# Reading a nanobody interface on a RelE/ParE family toxin

The target is a RelE/ParE family toxin from Alphaproteobacteria, the toxin half of a bacterial toxin–antitoxin system. The binder is a nanobody, a single antibody domain that reaches its target largely through three loops, CDR1 to CDR3. Both chains are numbered sequentially from their first residue.

Target sequence: MSHRLTAPAERDILDILRMTRTRFGTAQLRTYATLIEKAMQMVAEAPDRPGMLPRPELGPDVRLFHLELAAGRRGAAAHCLYYTTGLLPDGTIGTIILRVLHEGMEPRRKVARSLTGLS

Starting nanobody: QVQLVESGGGLVQPGGSLRLSCAASGFTFSNLYMNWYRQVPGQGLEWVTSISTSGKTYYADSVKGRFTVSRDNPKSTVSLQMNSLKPEDTGVYYCMAKPSYGPHKLHWGQGTQVTVSS

Co-folded model of the target and the binder:
Amino acid sequence: MSHRLTAPAERDILDILRMTRTRFGTAQLRTYATLIEKAMQMVAEAPDRPGMLPRPELGPDVRLFHLELAAGRRGAAAHCLYYTTGLLPDGTIGTIILRVLHEGMEPRRKVARSLTGLS
Amino acid sequence: QVQLVESGGGLVQPGGSLRLSCAASGFTFSNLYMNWYRQVPGQGLEWVTSISTSGKTYYADSVKGRFTVSRDNPKSTVSLQMNSLKPEDTGVYYCMAKPSYGPHKLHWGQGTQVTVSS
């Protein structure tokens, strides 16, 4: 199953990686970029995978997956993927990455704004 | 202050049983998705089972039919009954709490050792 990012999700990733480089250097930037990509592939391949959290109050079929579970090491990540199922540009059904947010951020308005942009 | 404490690990022969328990404090327990993970030395964390806030249960294929997860919200505990244990079940078992609301930091216990050996 393939996936796409919303414009807000792309911005989220760029901001995260920019901050990671500034605070921790290029080696950590590469590591975290690889982790984010791995996590997106994991939820695209199995949207109902172990460790996901259903978040229907955020929108239809909205799910959360914590990047720590993609890392496979406790404490290795602090961000969550928010994703849903929808039409991809090629007309197939796939995974839409709505936002990538720090675990402490309030998701309701951010996820709602990303969902509104899908139409 | 939030805390998860696992107990009930030990050494058991193949085919035996163990019951793990995880006591939670500092949480509104009924709002937590509770999970068991295990780790074999040299490998990453492996998901074992989950129990939702409403009590729905989920199991890895490798443990279905042998393991049963349950929760006791008044006592703020989650339990894992492990039957028909195999050497492949050996590892450190971690309880993990995933808050359904608010900050989504994952909370882990310190782990309890399960060893299945002749």
């Amino acid at each position: 199953m393939s996936h796409r990012l919303t414009a807000p999700a792309e911005r989220d990733i760029l901001d995260i990686l920019r901050m990671t480089r500034t605070r921790f250097g290029t080696a950590q930037l590469r590591t975290y970029a690889t982790l984010i990509e791995k996590a997106m592939q994991m939820v695209a391949e199995a949207p109902d995978r172990p460790g996901m959290l259903p978040r229907p109050e955020l929108g239809p079929d909205v799910r959360l997956f914590h990047l720590e579970l993609a890392a496979g090491r406790r404490g290795a990540a602090a961000h969550c993927l928010y994703y849903t199922t929808g039409l991809l540009p090629d007309g197939t059904i796939g995974t839409i990455i709505l936002r990538v947010l720090h675990e402490g951020m309030e998701p309701r308005r951010k996820v709602a704004r990303s969902l509104t942009g899908l139409s | 202050q939030v805390q998860l404490v696992e107990s009930g690990g030990g050494l058991v022969q193949p085919g035996g049983s163990l019951r793990l328990s995880c006591a939670a404090s500092g949480f509104t327990f009924s709002n937590l998705y509770m999970n068991w993970y295990r780790q074999v030395p040299g490998q990453g964390l492996e998901w074992v089972t989950s129990i939702s806030t409403s009590g729905k249960t989920y199991y890895a294929d490798s443990v279905k039919g042998r393991f049963t997860v349950s929760r006791d919200n008044p006592k703020s505990t989650v339990s894992l009954q492990m039957n028909s244990l195999k050497p492949e079940d050996t590892g450190v078992y971690y309880c993990m709490a995933k808050p359904s609301y608010g900050p989504h930091k994952l909370h882990w216990g310190q782990g309890t050792q399960v060893t299945v050996s002749s």

The site on the target is mixed in character. A loop running from D48 to R55 offers nonpolar L53 and P54 beside exposed backbone. Strand residues L64 and H66 and helix residue L69 add further greasy surface, while charge comes from E57, E68, R74 and E103.

The starting nanobody meets this site mainly through CDR3. Its K98 hydrogen-bonds to the backbone of the target's G51 and M52, H104 bonds to R55, and L106 lies against H66, E68 and L69. From CDR1, Y33 covers L53. Framework residue W108 bonds to E68, and W47 rests on P50.

Every structure and every binding outcome described here is a plausible computed prediction, not a measurement. Each variant is compared with the template, the preferred design at that point, which is at first the starting nanobody.

## Y33→L, Y101→L, L106→W

Versus the template, the variant with Y33→L, Y101→L and L106→W is probably the weaker binder, by a wide margin. In the template, Y33 packs against the target's L53 and L106 against H66, E68 and L69, while Y101 has no lasting contact. The model finds no reliable placement for the variant, so its new contacts cannot be read. The larger W106 may crowd a place that suits leucine, but three replacements came together and none can be singled out. The template stands.

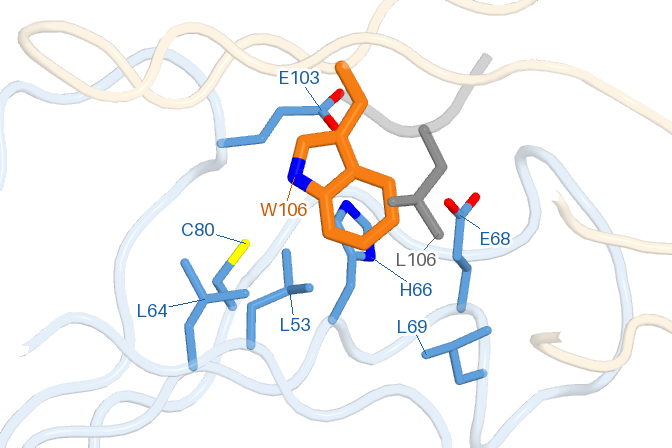
L106→W in close-up, with the old side chain gray, the new one orange, and the target's L53, L64, H66, E68, L69, C80 and E103 blue. Throughout, dashed lines are the polar contacts of just the one model drawn; the description keeps to bonds found in a majority of the models.

## P103→N

Carrying P103→N, the binder is, in relation to the template, predicted to be greatly improved in binding. This CDR3 position lies beside the target's E103 and G104. Proline only grazes them, whereas N103 settles against G104, and the binder's M96 gains contact with L69. Replacing rigid proline with polar asparagine may let the loop sit more closely on the target. N103 enters the template.

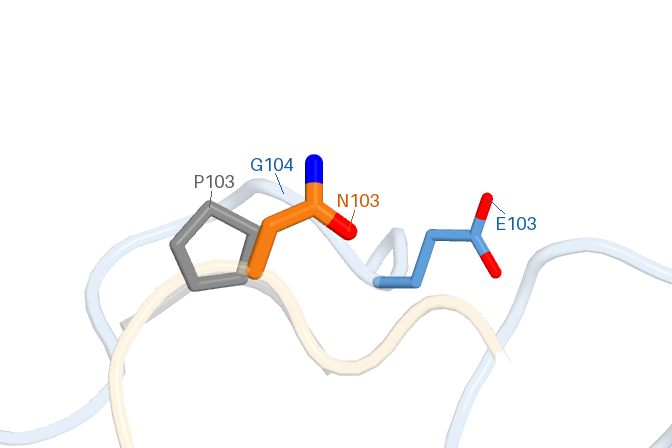
P103→N, shown with the target's E103 and G104.

## Y33→N, S100→N, H104→Y

If we introduce Y33→N, S100→N and H104→Y, what we will see, by prediction, is looser binding. Y104 keeps the hydrogen bond to the target's R55 and the backbone pairing with E103, and adds packing on L53 and R55. Elsewhere contact thins: N33 and N100 make only slight contact with L53, M96 leaves L69, and N103 leaves G104. Small, polar N33 is probably a poor substitute for an aromatic ring over L53, though the three effects are not separated. The template is kept.

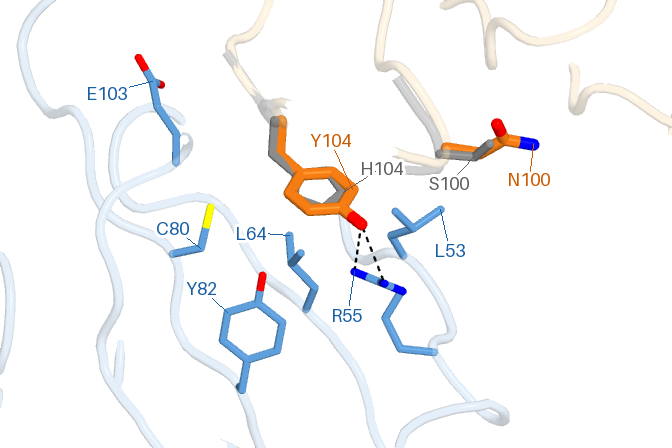
H104→Y and S100→N, shown with the target's L53, R55, L64, C80, Y82 and E103.

## K98→H, S100→R, N103→S

Swapped into the template, the combined K98→H, S100→R and N103→S change is predicted to boost binding to the target. H98 gives up lysine's bonds to the backbone of G51 and M52 and packs on L53 instead. R100 forms a salt bridge with the target's E57 and a hydrogen bond from its own backbone to R55, despite the like charge nearby. S103 touches E103 and G104 only lightly, while H104 gains a bond to Y82. The new pairing of opposite charges may help, but the credit cannot be divided. All three replacements are carried forward.

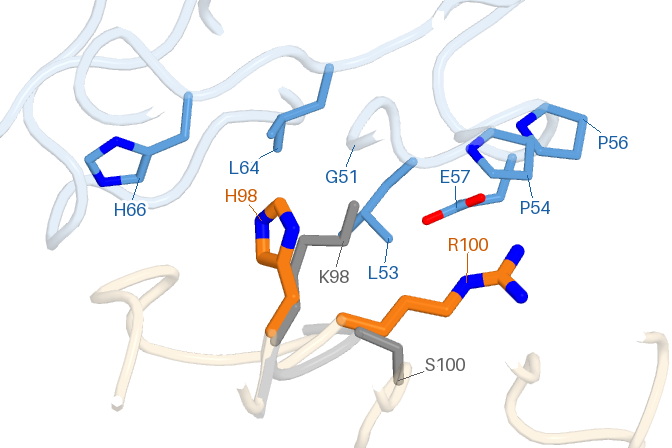
K98→H and S100→R, shown with the target's G51, L53, P54, P56, E57, L64 and H66.

## S54→T

Comment attached to S54→T: by prediction, it seems not to matter for binding. This CDR2 residue has no lasting contact with the target, either as serine or as threonine. The extra methyl group probably has nothing on the target to meet. The template remains as it was, with S54.

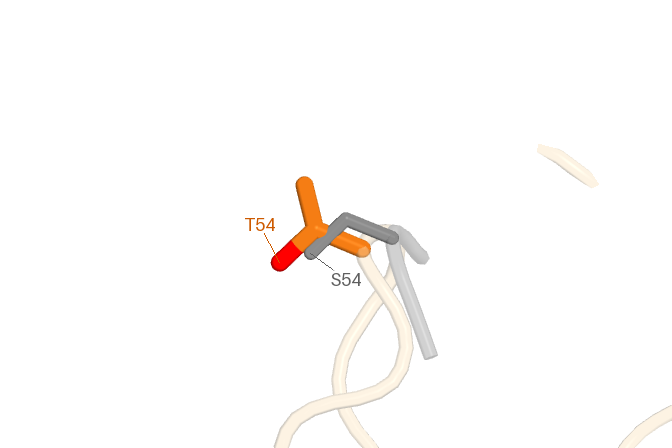
S54→T, with no target residue close enough to be drawn.

## L106→I

Versus the template, the L106→I variant is probably an equally good binder. Both side chains pack on the target's H66, E68 and L69. Around them, H104 exchanges its bond to Y82 for one to the backbone of E103, and R100 gains a bond to the backbone of P54. Leucine and isoleucine are both nonpolar and alike in size, which likely explains the even result. The template keeps L106.

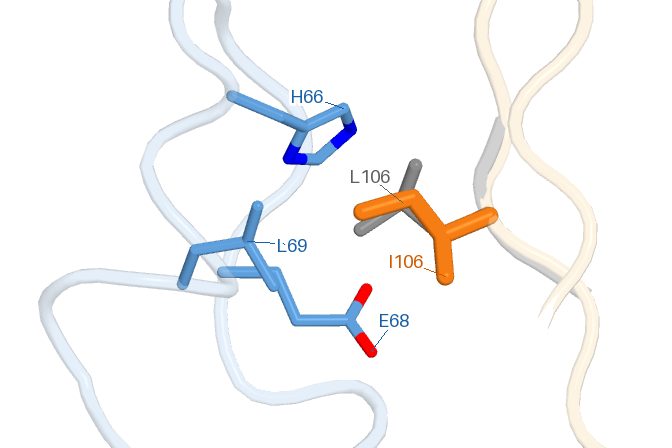
L106→I, shown with the target's H66, E68 and L69.

## M96→Y

Carrying M96→Y, the binder is, in relation to the template, predicted to be badly impaired in binding. M96, at the start of CDR3, packs on the target's L69. With tyrosine there, the model cannot settle on a dependable pose, so no replacement contact can be described. A bulky, rigid ring may simply fit less well than flexible methionine. M96 stays in the template.

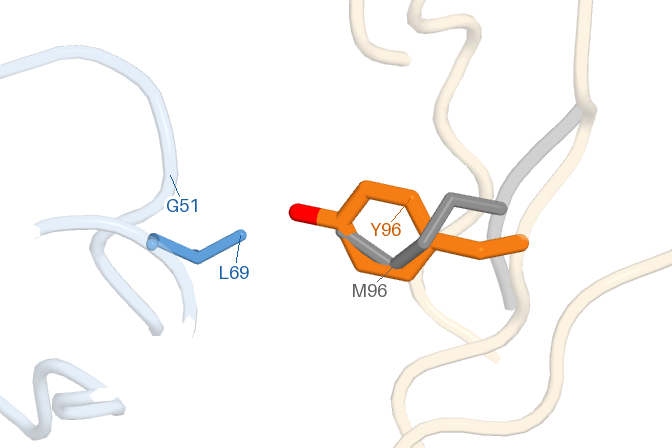
M96→Y, shown with the target's G51 and L69.

## Y33→W, L106→H

If we introduce Y33→W and L106→H, what we will see, by prediction, is much looser binding. The contacts look surprisingly healthy: W33 still packs on the target's L53 and P54, and H106 keeps H66, E68 and L69 while adding a hydrogen bond to E68. The one listed loss is M96 against L69. Histidine is more polar than leucine and may suit L69 less well, but the contacts do not account for so large a drop. The template is unchanged.

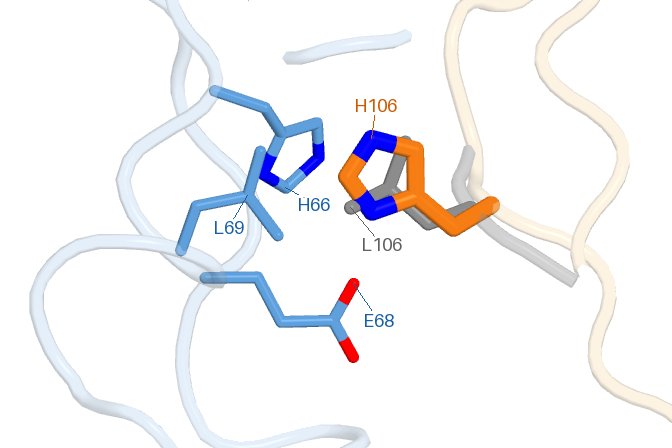
L106→H, shown with the target's H66, E68 and L69.

## H98→D

Swapped into the template, the H98→D change is predicted to impair binding to the target. D98 still packs on L53, and the binder's Y94 gains a bond to R74. In exchange, R100 loses its backbone bond to R55 and H104 its bond to Y82. A negative charge is probably uncomfortable against nonpolar L53. H98 remains in the template.

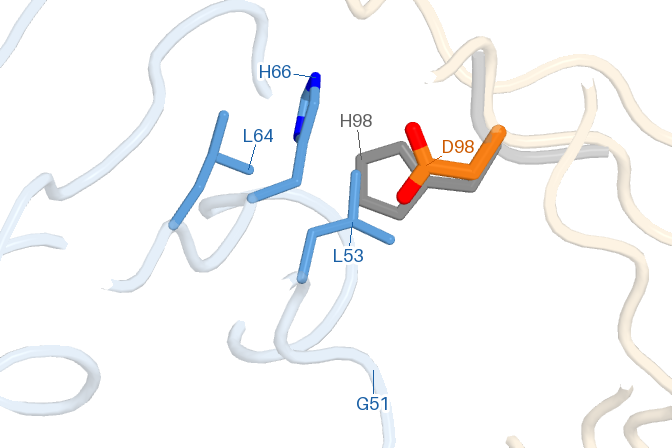
H98→D, shown with the target's G51, L53, L64 and H66.

## H104→K, L106→Y

Comment attached to H104→K with L106→Y: by prediction, the pair seems to hurt binding severely. In the template, H104 bonds to the target's R55 and Y82, packs on L64 and E103, and pairs with E103 through the backbone; L106 covers H66, E68 and L69. The variant yields no trustworthy pose. Lysine's positive charge near R55 may be unfavorable, yet the two replacements are not tested apart. Both original residues stay.

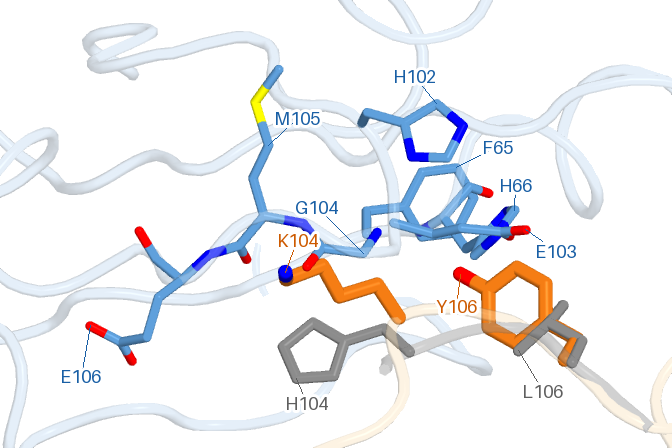
H104→K and L106→Y, with the variant laid onto the earlier design's pose beside the target's F65, H66, H102, E103, G104, M105 and E106.

## H98→Y, S103→N

Versus the template, the variant with H98→Y and S103→N is probably the stronger binder. Y98 reaches much further than histidine: it packs on the target's G51, L53, L64, H66 and L69 and hydrogen-bonds to the backbone of G51 and H66. N103, like S103, only skims E103 and G104. Nearby, Y33 gains a bond to the backbone of G51 and Y58 reaches P50, while Y37 and Y94 lose their packing on L69 and R74. Tyrosine's combination of a broad ring and a polar hydroxyl plausibly suits this surface. Both replacements join the template.

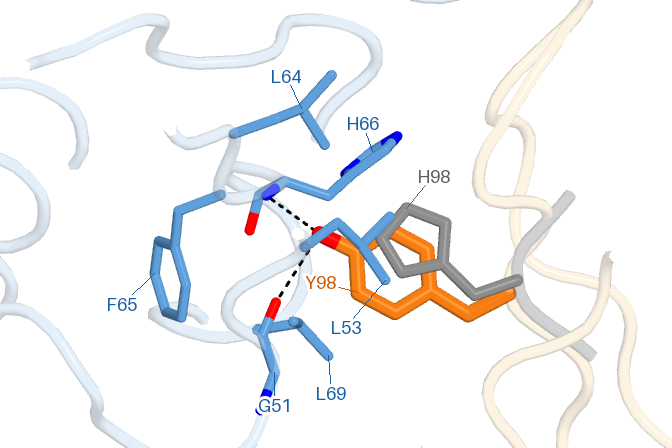
H98→Y, shown with the target's G51, L53, L64, F65, H66 and L69.

## Y98→L, N103→F

Carrying Y98→L and N103→F, the binder is, in relation to the template, predicted to be severely impaired in binding. L98 holds only L53, losing both backbone bonds and the wider packing. F103 does pack on the target's E103 and G104, but Y33 loses G51 and Y58 loses P50. Leucine has neither ring nor hydroxyl, a likely handicap here, although F103 may contribute to the drop. The template keeps Y98 and N103.

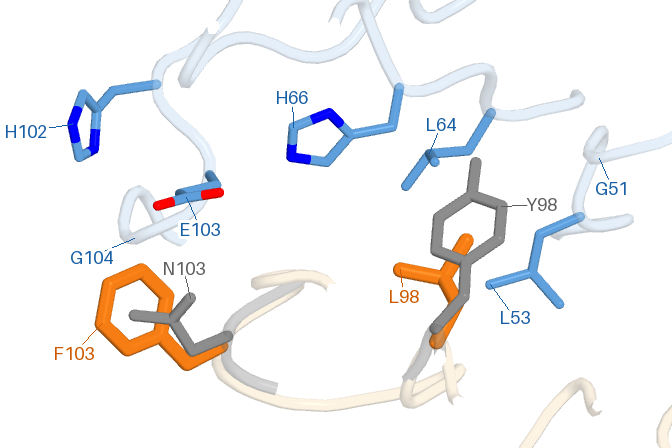
Y98→L and N103→F, shown with the target's G51, L53, L64, H66, H102, E103 and G104.

## Y58→N, K105→N

If we introduce Y58→N and K105→N, what we will see, by prediction, is far looser binding. In CDR2, N58 loses tyrosine's packing on the target's P50. In CDR3, N105 still packs on E103 but without lysine's positive charge. Y33 also leaves G51, and R100 leaves L53. The smaller N58 probably cannot replace the ring at P50, though the share due to each replacement is unknown. Neither is adopted.

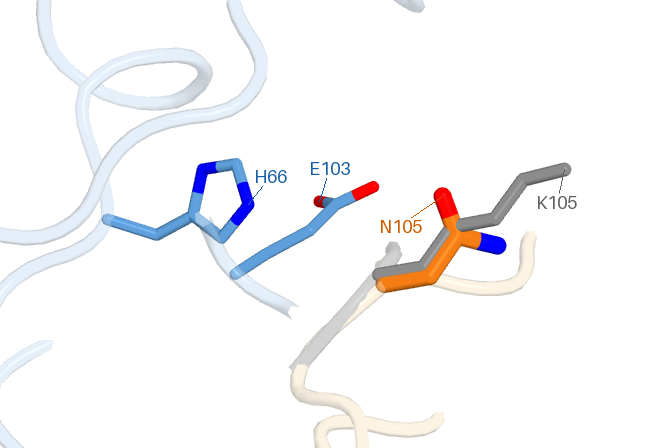
K105→N, shown with the target's H66 and E103.

## Y101→D

Swapped into the template, the Y101→D change is predicted to impair binding to the target severely. Y101 packs on the target's R55; D101 has no lasting contact, despite its opposite charge. R100 now forms a salt bridge with E57, but Y33 loses G51 and Y58 loses P50. The missing aromatic surface beside R55 is a likely cause. Y101 stays.

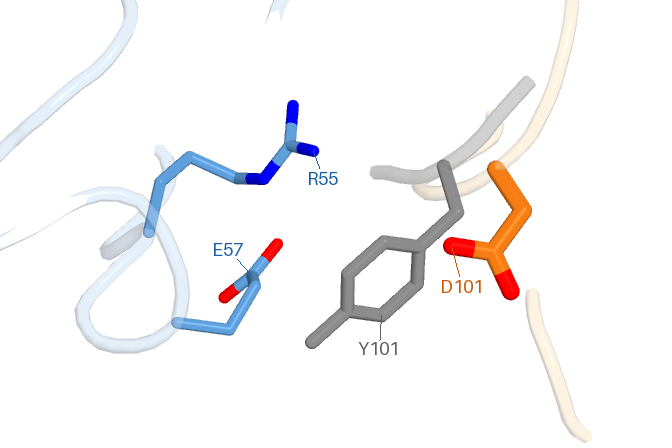
Y101→D, shown with the target's R55 and E57.

## R100→Y

Comment attached to R100→Y: by prediction, it seems to hurt binding badly. Y100 still packs on the target's L53 and P54, adds R55, and keeps a bond to the backbone of P54. What disappears is the residue's own backbone bond to R55, along with Y58's packing on P50. Losing arginine's positive charge may matter too, but the contacts explain the size of the drop only in part. The template retains R100.

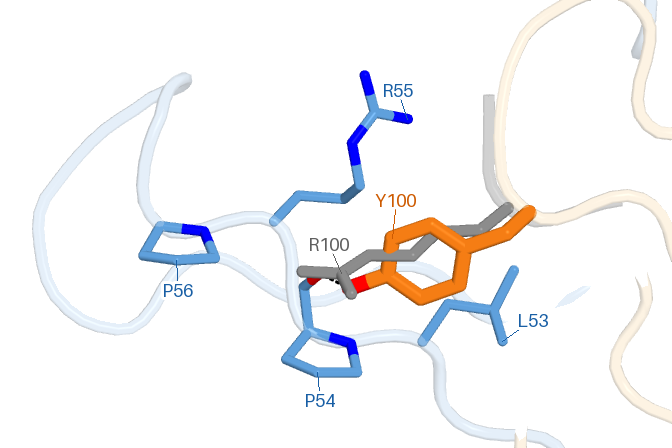
R100→Y, shown with the target's L53, P54, R55 and P56.

## Y33→H, Y98→D

Versus the template, the variant with Y33→H and Y98→D is probably the weaker binder. H33 keeps L53 but loses G51, and D98 is likewise reduced to L53. L45 gains backbone pairing with the target's G72, while R100 loses its backbone bond to R55 and Y58 its packing on P50. Short, charged D98 likely serves this mostly nonpolar patch poorly, though H33 may share the blame. The template is retained.

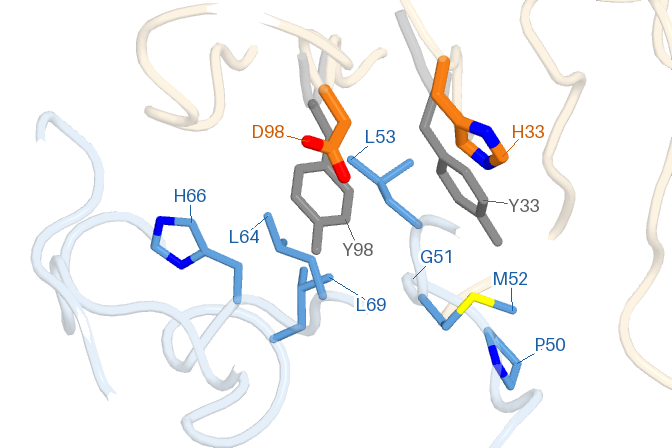
Y98→D and Y33→H, shown with the target's P50, G51, M52, L53, L64, H66 and L69.

## The overall best design

The best design is the template formed with H98→Y and S103→N. It differs from the starting nanobody at three CDR3 positions, K98→Y, S100→R and P103→N, and is predicted to bind far better.

Final nanobody: QVQLVESGGGLVQPGGSLRLSCAASGFTFSNLYMNWYRQVPGQGLEWVTSISTSGKTYYADSVKGRFTVSRDNPKSTVSLQMNSLKPEDTGVYYCMAYPRYGNHKLHWGQGTQVTVSS

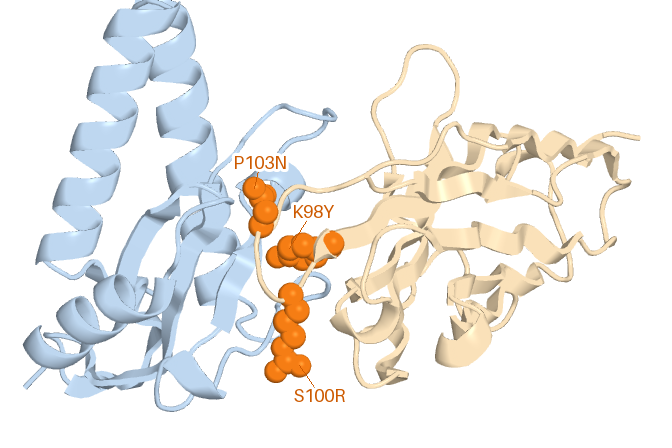
The whole final complex, with the target pale blue, the binder pale orange, and the side chains that differ from the start shown as orange spheres.

## What this target wants from a binder

The predictions favor a CDR3 that covers the target's greasy center and also satisfies its exposed backbone. At position 98, a large aromatic side chain with a polar tip looks best; aspartate fares worse in both its trials, and leucine falls short in a paired one. Position 106 favors a compact nonpolar residue, leucine or isoleucine, while larger or more polar choices appear only in losing combinations.

Arginine at 100 and tyrosine at 101 are each supported by a single replacement that costs much predicted binding. Position 103 favors asparagine over proline, and methionine at 96 is better left alone. Keeping H104, and tyrosine at 33 and 58, is sensible but less certain, since their replacements were always tested in company. Position 54 lies outside the contact area and tolerates a small change.

Above all, the predictions warn against placing a negative charge at 98 or 101, and against judging a variant by its contacts alone: some keep most of them and are still expected to bind much less well.